User: A tyrosine on a loop, beside a hydrophobic stretch of sheet, marks this site on a DUF1934 domain-containing protein from Bacillota.

The target, possibly one domain of the protein: MTKDVLVTVRGLQMTPDGDDTIEVTTTGKYYEKDGKRYLFYDEIGDDTNLIVKNSIQITEEHVSVSKKGLINAQMNFEKENKLVSVYETPYGQMEMGVYTTGICIDERDDFLELKLEYLLEINNQHVSDSEILLQIRPQTN

The starting minibinder: SARSRRILRLILQALGRVPSRGELRQYRRRLEEFRRLERAAEDFDPEDEEDREVIRLLRIARYIFERMLEEAERRRRRR

Folding the sequences together gives this model.
Amino acid sequence: MTKDVLVTVRGLQMTPDGDDTIEVTTTGKYYEKDGKRYLFYDEIGDDTNLIVKNSIQITEEHVSVSKKGLINAQMNFEKENKLVSVYETPYGQMEMGVYTTGICIDERDDFLELKLEYLLEINNQHVSDSEILLQIRPQTN
Amino acid sequence: SARSRRILRLILQALGRVPSRGELRQYRRRLEEFRRLERAAEDFDPEDEEDREVIRLLRIARYIFERMLEEAERRRRRR
Repeated sequence: MTKDVLVTVRGLQMTPDGDDTIEVTTTGKYYEKDGKRYLFYDEIGDDTNLIVKNSIQITEEHVSVSKKGLINAQMNFEKENKLVSVYETPYGQMEMGVYTTGICIDERDDFLELKLEYLLEINNQHVSDSEILLQIRPQTN
Repeated sequence: SARSRRILRLILQALGRVPSRGELRQYRRRLEEFRRLERAAEDFDPEDEEDREVIRLLRIARYIFERMLEEAERRRRRR
């Protein structure tokens, strides 16, 4: 059964050259089946018509984030492991390595929170210490 | 290196969110800067691994910014 939800995503990237933060609040669709949690939401740019579609699959030990639209990307998170995905362009590839240091899920009545903590490498070069905080709650009538 | 890291940070910022209209104007300015730097990089030492990586990342960044600008213009014309 799919639920309409309010989604808040906060991202923090800490780098030697400064910190970057992102916050998105939007609506999405939420679904649970066979011990897996699924979230779908769109990011739409302010005053643009650009759209990125997000698909997030959540289990206690593995999280995947897939973005489709402007650029297609996938990031996979598994505690205490480095998982690599490749972004390809006509001018070469970027290997995105995600070493996950924490996956925390807090579920309460009408509230789900996921916190991901990880180290980001690109082409074997450390780029940031990073955090994603995802909050999901029912859309009110 | 510091140069590579800075280019990577710009790429990650562009990939991390859907741009606003103000950010698209910034992307146009950065695209002009990337093209300038790419032309200047023709004087870089092709045997230097760092110079090769910087040139590669500049071309990747330019490609990404061009794709974003083209898509934004395409969607604007559909209105």

How do they meet?

Expert: Binder helix 1 lies against target L120, I122 and V127, the following loop covers target L50 and V52, and helix 3 meets target I71, Y87 and that tyrosine, Y91. Every structure and change in binding here is computed, not measured.

User: How does the binder with L8→R and R75→L compare with the start in affinity?

Expert: It is predicted to match it closely, so the start remains the incumbent. In helix 1, position 8 trades target I122 for Q125, while in helix 3, position 75 stays against target L50. The pose shifts, and binder R9 loses its salt bridge to target D20.

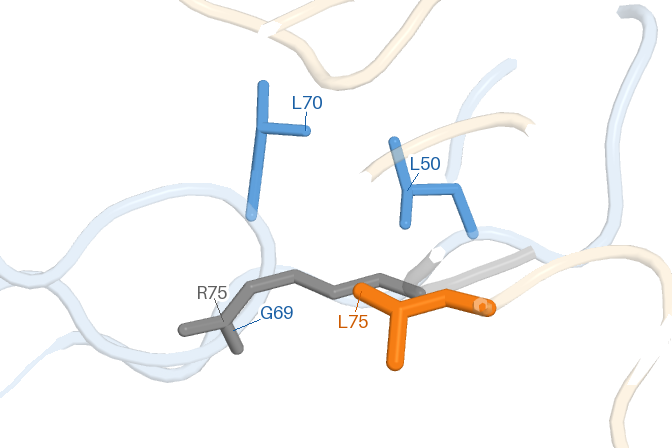
R75→L near target L50 and L70, with the old binder laid onto the new pose, the old side chain gray, the new orange and target residues blue. Only one of the repeated predictions is pictured each time, with dashes for its possible hydrogen bonds; the text counts only contacts that most of the models share.

User: Say what L8→K with M68→I does to the interaction.

Expert: The pair tightens the predicted interaction, and both replacements are kept. Lysine still rests on target I122, reaches V127, and hydrogen-bonds to Q125 and the I122 backbone. Its hydrocarbon stem and polar tip seem suited to this mixed surface. In helix 3, I68 adds target L70 to the existing I71 contact. Either replacement could be responsible.

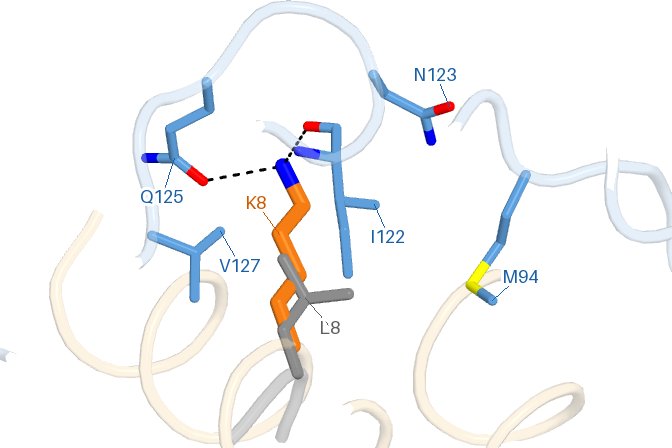
L8→K near target I122, Q125 and V127.

User: Rate L37→F, R56→M and Y63→E together: helps, hurts or neutral?

Expert: Hurts, by prediction. Position 37, in helix 2, has no steady target contact either way. In helix 3, M56 exchanges a hydrogen bond to the target's Q93 backbone for contact with G92. E63 keeps target Y91 but loses T89 and P90, which an aromatic ring probably covers better.

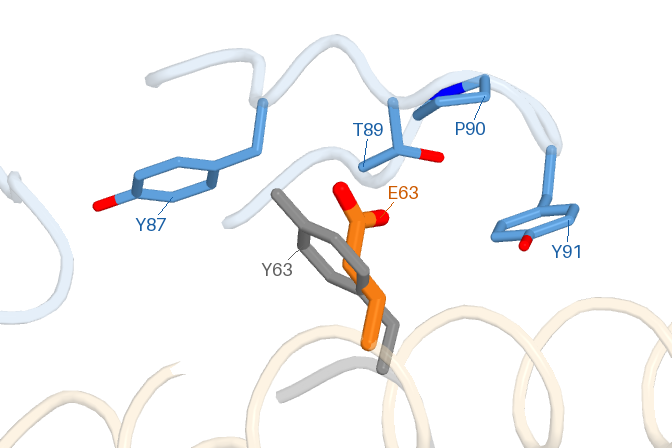
Y63→E near target T89, P90 and Y91.

User: Does binding get worse or better with K8→H, G16→W and R75→L?

Expert: Worse, the prediction says. Histidine keeps lysine's neighbors but neither hydrogen bond. In helix 1, tryptophan reaches target V65, K67 and M75, where glycine hardly met the surface. L75 keeps target L50 but loses the incumbent's hydrogen bond to the N49 backbone. This trial cannot separate their effects.

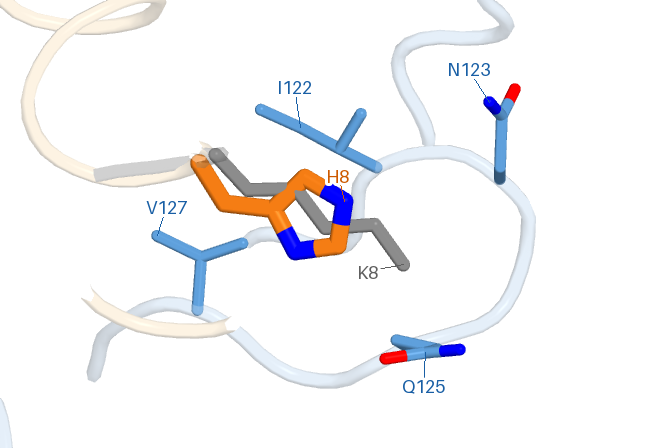
K8→H near target I122, Q125 and V127.

User: True or false: with I64→L and R75→L, the binder no longer binds as well as the incumbent.

Expert: True, it is predicted to bind less well. Position 64, in helix 3, keeps target I71 but loses Y87, and L75 again gives up target N49. Leucine branches farther from the backbone than isoleucine, which may fit poorly at 64.

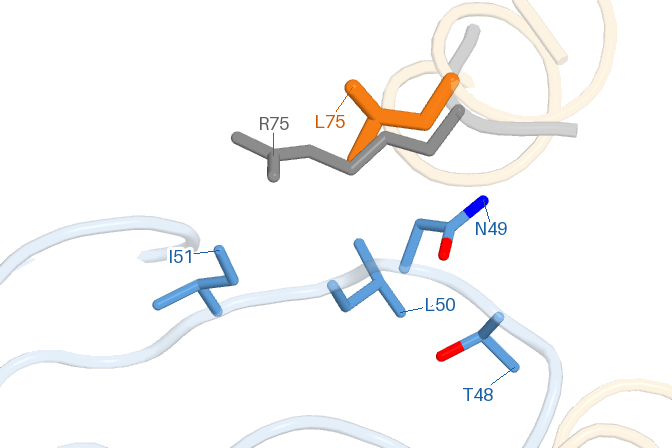
R75→L near target N49 and L50.

User: How does the variant with R5→I, L12→V and I64→V compare with the incumbent?

Expert: It outperforms it in predicted affinity, and all three are carried forward. In helix 1, I5 settles on target Q125, which arginine only grazed, and V12 keeps target L120 and I122 while releasing V127. Binder R9 now contacts that valine, hydrogen-bonds to its backbone and forms a salt bridge with target D17. V64 keeps target Y87 and loses I71. Smaller neighbors may give R9 room, though no replacement can be credited alone.

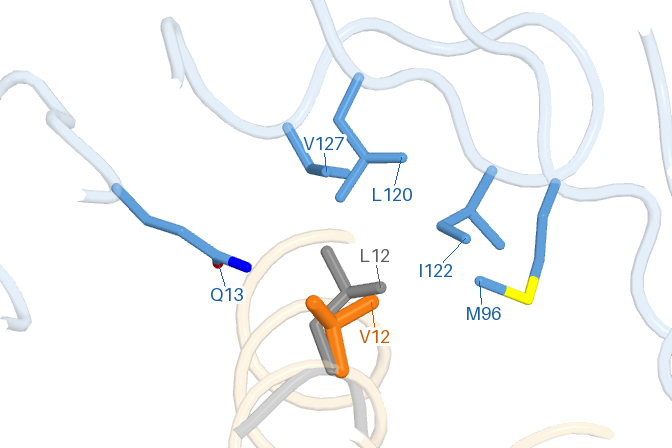
L12→V near target L120, I122 and V127.

User: Say what V18→A, I60→Y and R62→Q do to the interaction.

Expert: They loosen the modelled interaction. In the binder's loop, alanine loses target G45 and L50 while picking up I44. In helix 3, Y60 gains hydrogen bonds to target N123 and the Q93 backbone but leaves Y91, and Q62 loses a faint touch on that same tyrosine. The new polar bonds may not repay the lost packing.

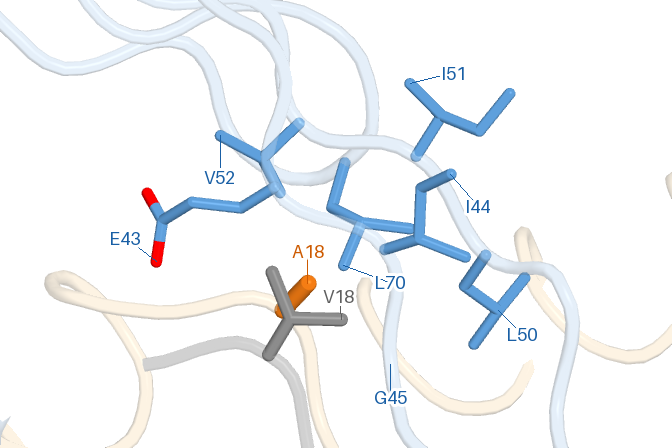
V18→A near target E43, L50 and V52.

User: Rate R59→L, Y63→E and R75→L: helps, hurts or neutral?

Expert: Hurts, and the predicted loss is large. In helix 3, L59 touches target Y91 as arginine did, E63 loses target T89, and L75 stays against target N49 and L50 without the hydrogen bond. Removing two arginines and adding a glutamate also makes the binder more negative, perhaps unfavorably at a site with several acidic residues.

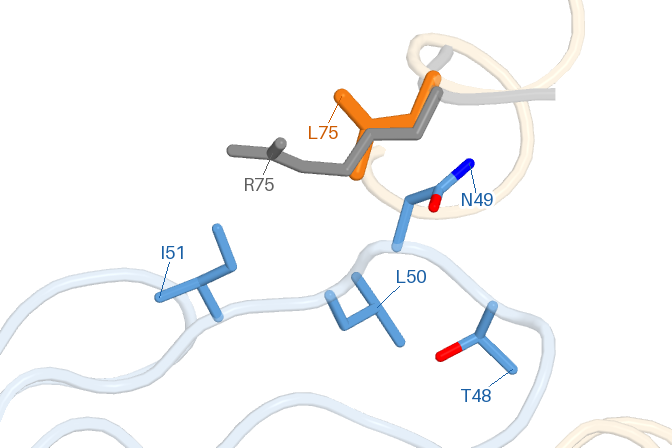
R75→L near target T48, N49 and L50.

User: Is binding worse or better with R56→M and R79→Q?

Expert: Most likely neither, as computed, so the incumbent stays. M56 again swaps the bond to the target's Q93 backbone for contact with G92. Position 79, at the binder's tail, only brushes the target with either side chain.

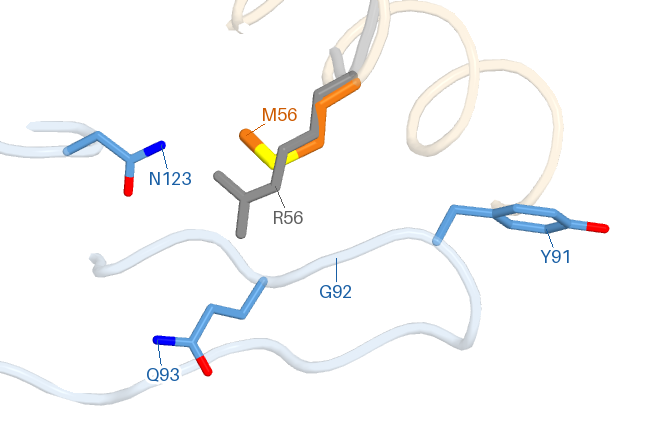
R56→M near target G92 and Q93.

User: True or false: with R56→M and R75→L, the binder falls behind the incumbent.

Expert: False, it is expected to bind about as well, though neither replacement is kept. Hydrogen bonds to the target backbone at Q93 and N49 go, but M56 meets target G92 and L75 stays on N49 and L50. Binder L57 and I60 gain contacts, so the lost bonds may be dispensable or offset by packing.

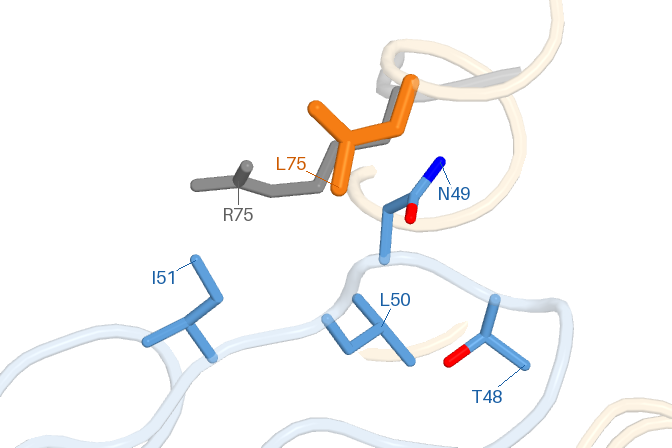
R75→L near target N49, L50 and I51.

User: How does R56→M with Y63→E compare with the incumbent?

Expert: It falls short in predicted affinity. M56 makes its usual move to target G92, and E63 loses target P90. Since R56→M is tolerated in the previous two trials, Y63→E is the likelier cause. A flat ring can lie against proline and tyrosine in a way that a charged glutamate cannot.

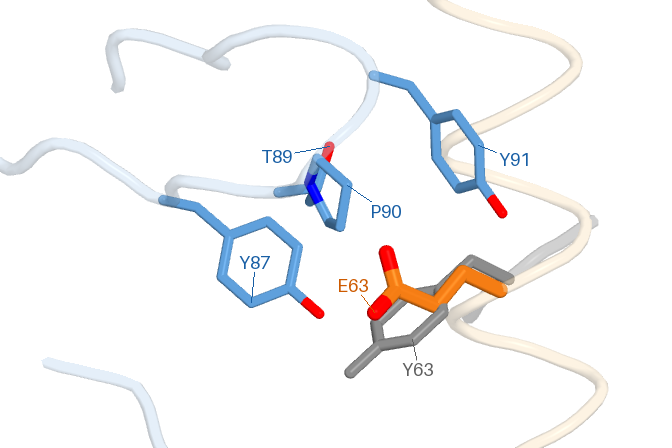
Y63→E near target Y87, T89, P90 and Y91.

User: Say what S4→L with R56→M does to the interaction.

Expert: Nothing notable; the predicted interaction holds, and the incumbent stays. Position 4, in helix 1, only skims target Q125 as serine or leucine, so the added hydrocarbon seems to find little to cover. M56 once more trades target Q93 for G92.

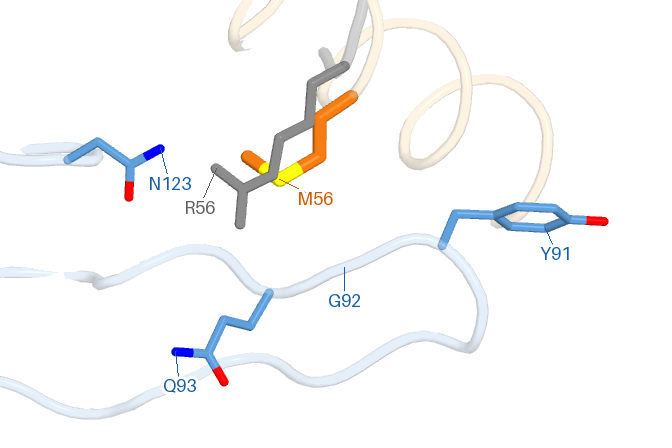
R56→M near target Y91, G92 and Q93.

User: Rate V18→M, E53→T and I60→L: helps, hurts or neutral?

Expert: Hurts badly in the prediction, which cannot place the binder reliably, so there are no new contacts to read. In the incumbent, V18 sits among target E43, G45, L50 and V52, I60 lies on target Y91 and M94, and E53 in helix 3 scarcely reaches target N123. Positions 18 and 60 may need their compact, beta-branched shapes.

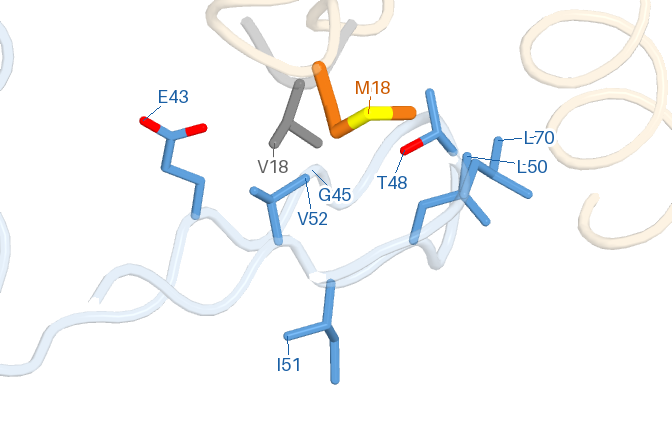
V18→M near target E43, G45, L50 and V52.

User: Does binding get worse or better with V12→M, P19→E and R59→M?

Expert: Much worse, by prediction, and no trustworthy arrangement of the complex emerges. In the incumbent, V12 meets target L120 and I122, R59 meets target Y91, and loop residue P19 rests on target L50 with a backbone hydrogen bond to T48. Crowding at 12, a floppier loop or the lost charge at 59 could each contribute.

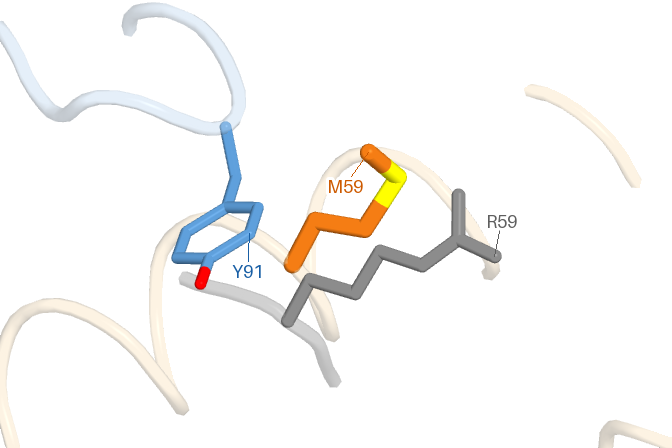
R59→M near target Y91, with the variant laid onto the earlier design's pose.

User: True or false: with G16→F and R59→L, the binder no longer matches the incumbent.

Expert: True, its computed binding is weaker. Phenylalanine reaches target K67, A73, M75 and M96, where glycine made almost no contact, and L59 remains on target Y91. The contacts do not explain the loss, though both aromatic residues tried at 16 appear in losing variants.

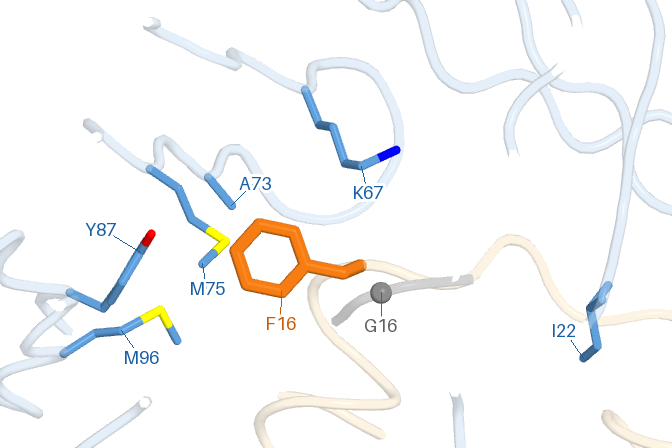
G16→F near target K67, A73, M75 and M96.

User: How does R56→M with R59→L compare with the incumbent?

Expert: It falls far short in predicted affinity. L59 still touches target Y91, but M56 loses the bond to target Q93 without settling on G92, and binder R9 lets go of target V127. Given the earlier tolerance of R56→M, suspicion falls on R59→L, or on losing both neighboring positive charges at once.

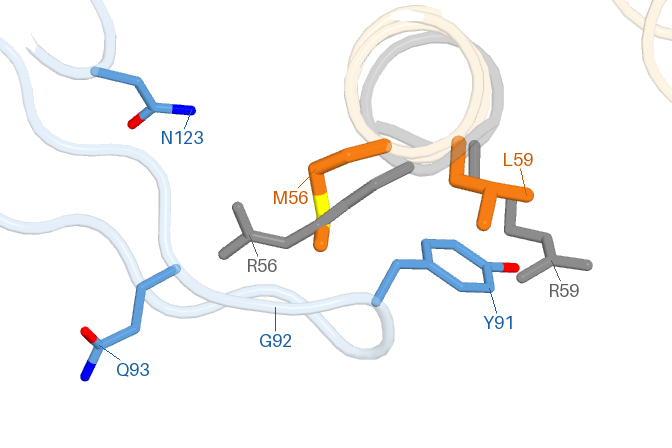
R56→M and R59→L near target Y91, G92 and Q93.

User: Say what I5→Y, R67→W and R79→L do to the interaction.

Expert: They are predicted to loosen it. Y5 keeps target Q125, adds V127 and bonds to its backbone, while binder R9 loses its own bond there, which suggests competition. In helix 3, W67 turns a glancing contact with target L70 into a hydrogen bond to its backbone. L79 loses the tail's faint contacts. No single cause is isolated.

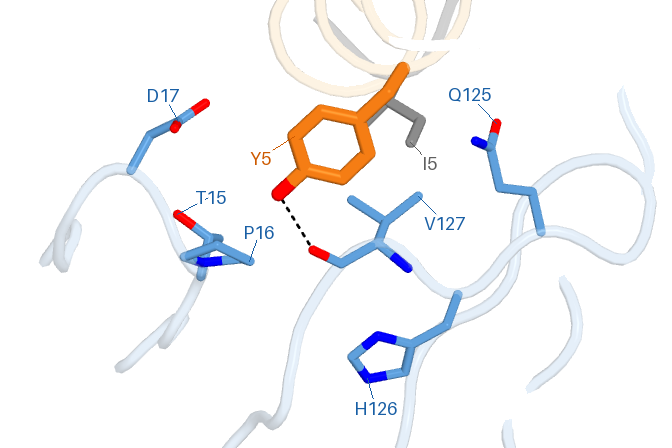
I5→Y near target Q125 and V127.

User: Which design is best overall, and what does this target want?

Expert: The best carries R5→I, L8→K, L12→V, I64→V and M68→I. It is predicted to bind far better than the start, with a confidently modelled interface.

Its sequence: SARSIRIKRLIVQALGRVPSRGELRQYRRRLEEFRRLERAAEDFDPEDEEDREVIRLLRIARYVFERILEEAERRRRRR

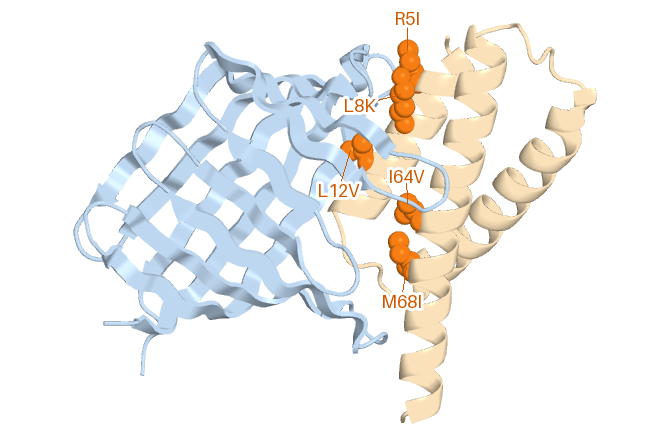
The final complex, with the target pale blue, the binder pale orange and side chains that differ from the start as orange spheres.

Along binder helix 1, the predictions favor compact hydrophobic residues at 5 and 12, lysine at 8 to pack and hydrogen-bond around target I122 and Q125, and R9 free to reach target D17 and V127. In the loop, they favor keeping V18 and P19 over target L50. Along helix 3, they favor arginine at 59, isoleucine at 60 and tyrosine at 63 around target Y91, with valine at 64 on target Y87 and isoleucine at 68 on target L70.

Binder positions 4, 56, 75 and 79 look more forgiving. The predictions argue against glutamate at 63 and the loss of arginine at 59, and more tentatively against large aromatics at 16 or reshaping 18, 19 and 60. Because the replacements come in groups, each of these preferences is an inference.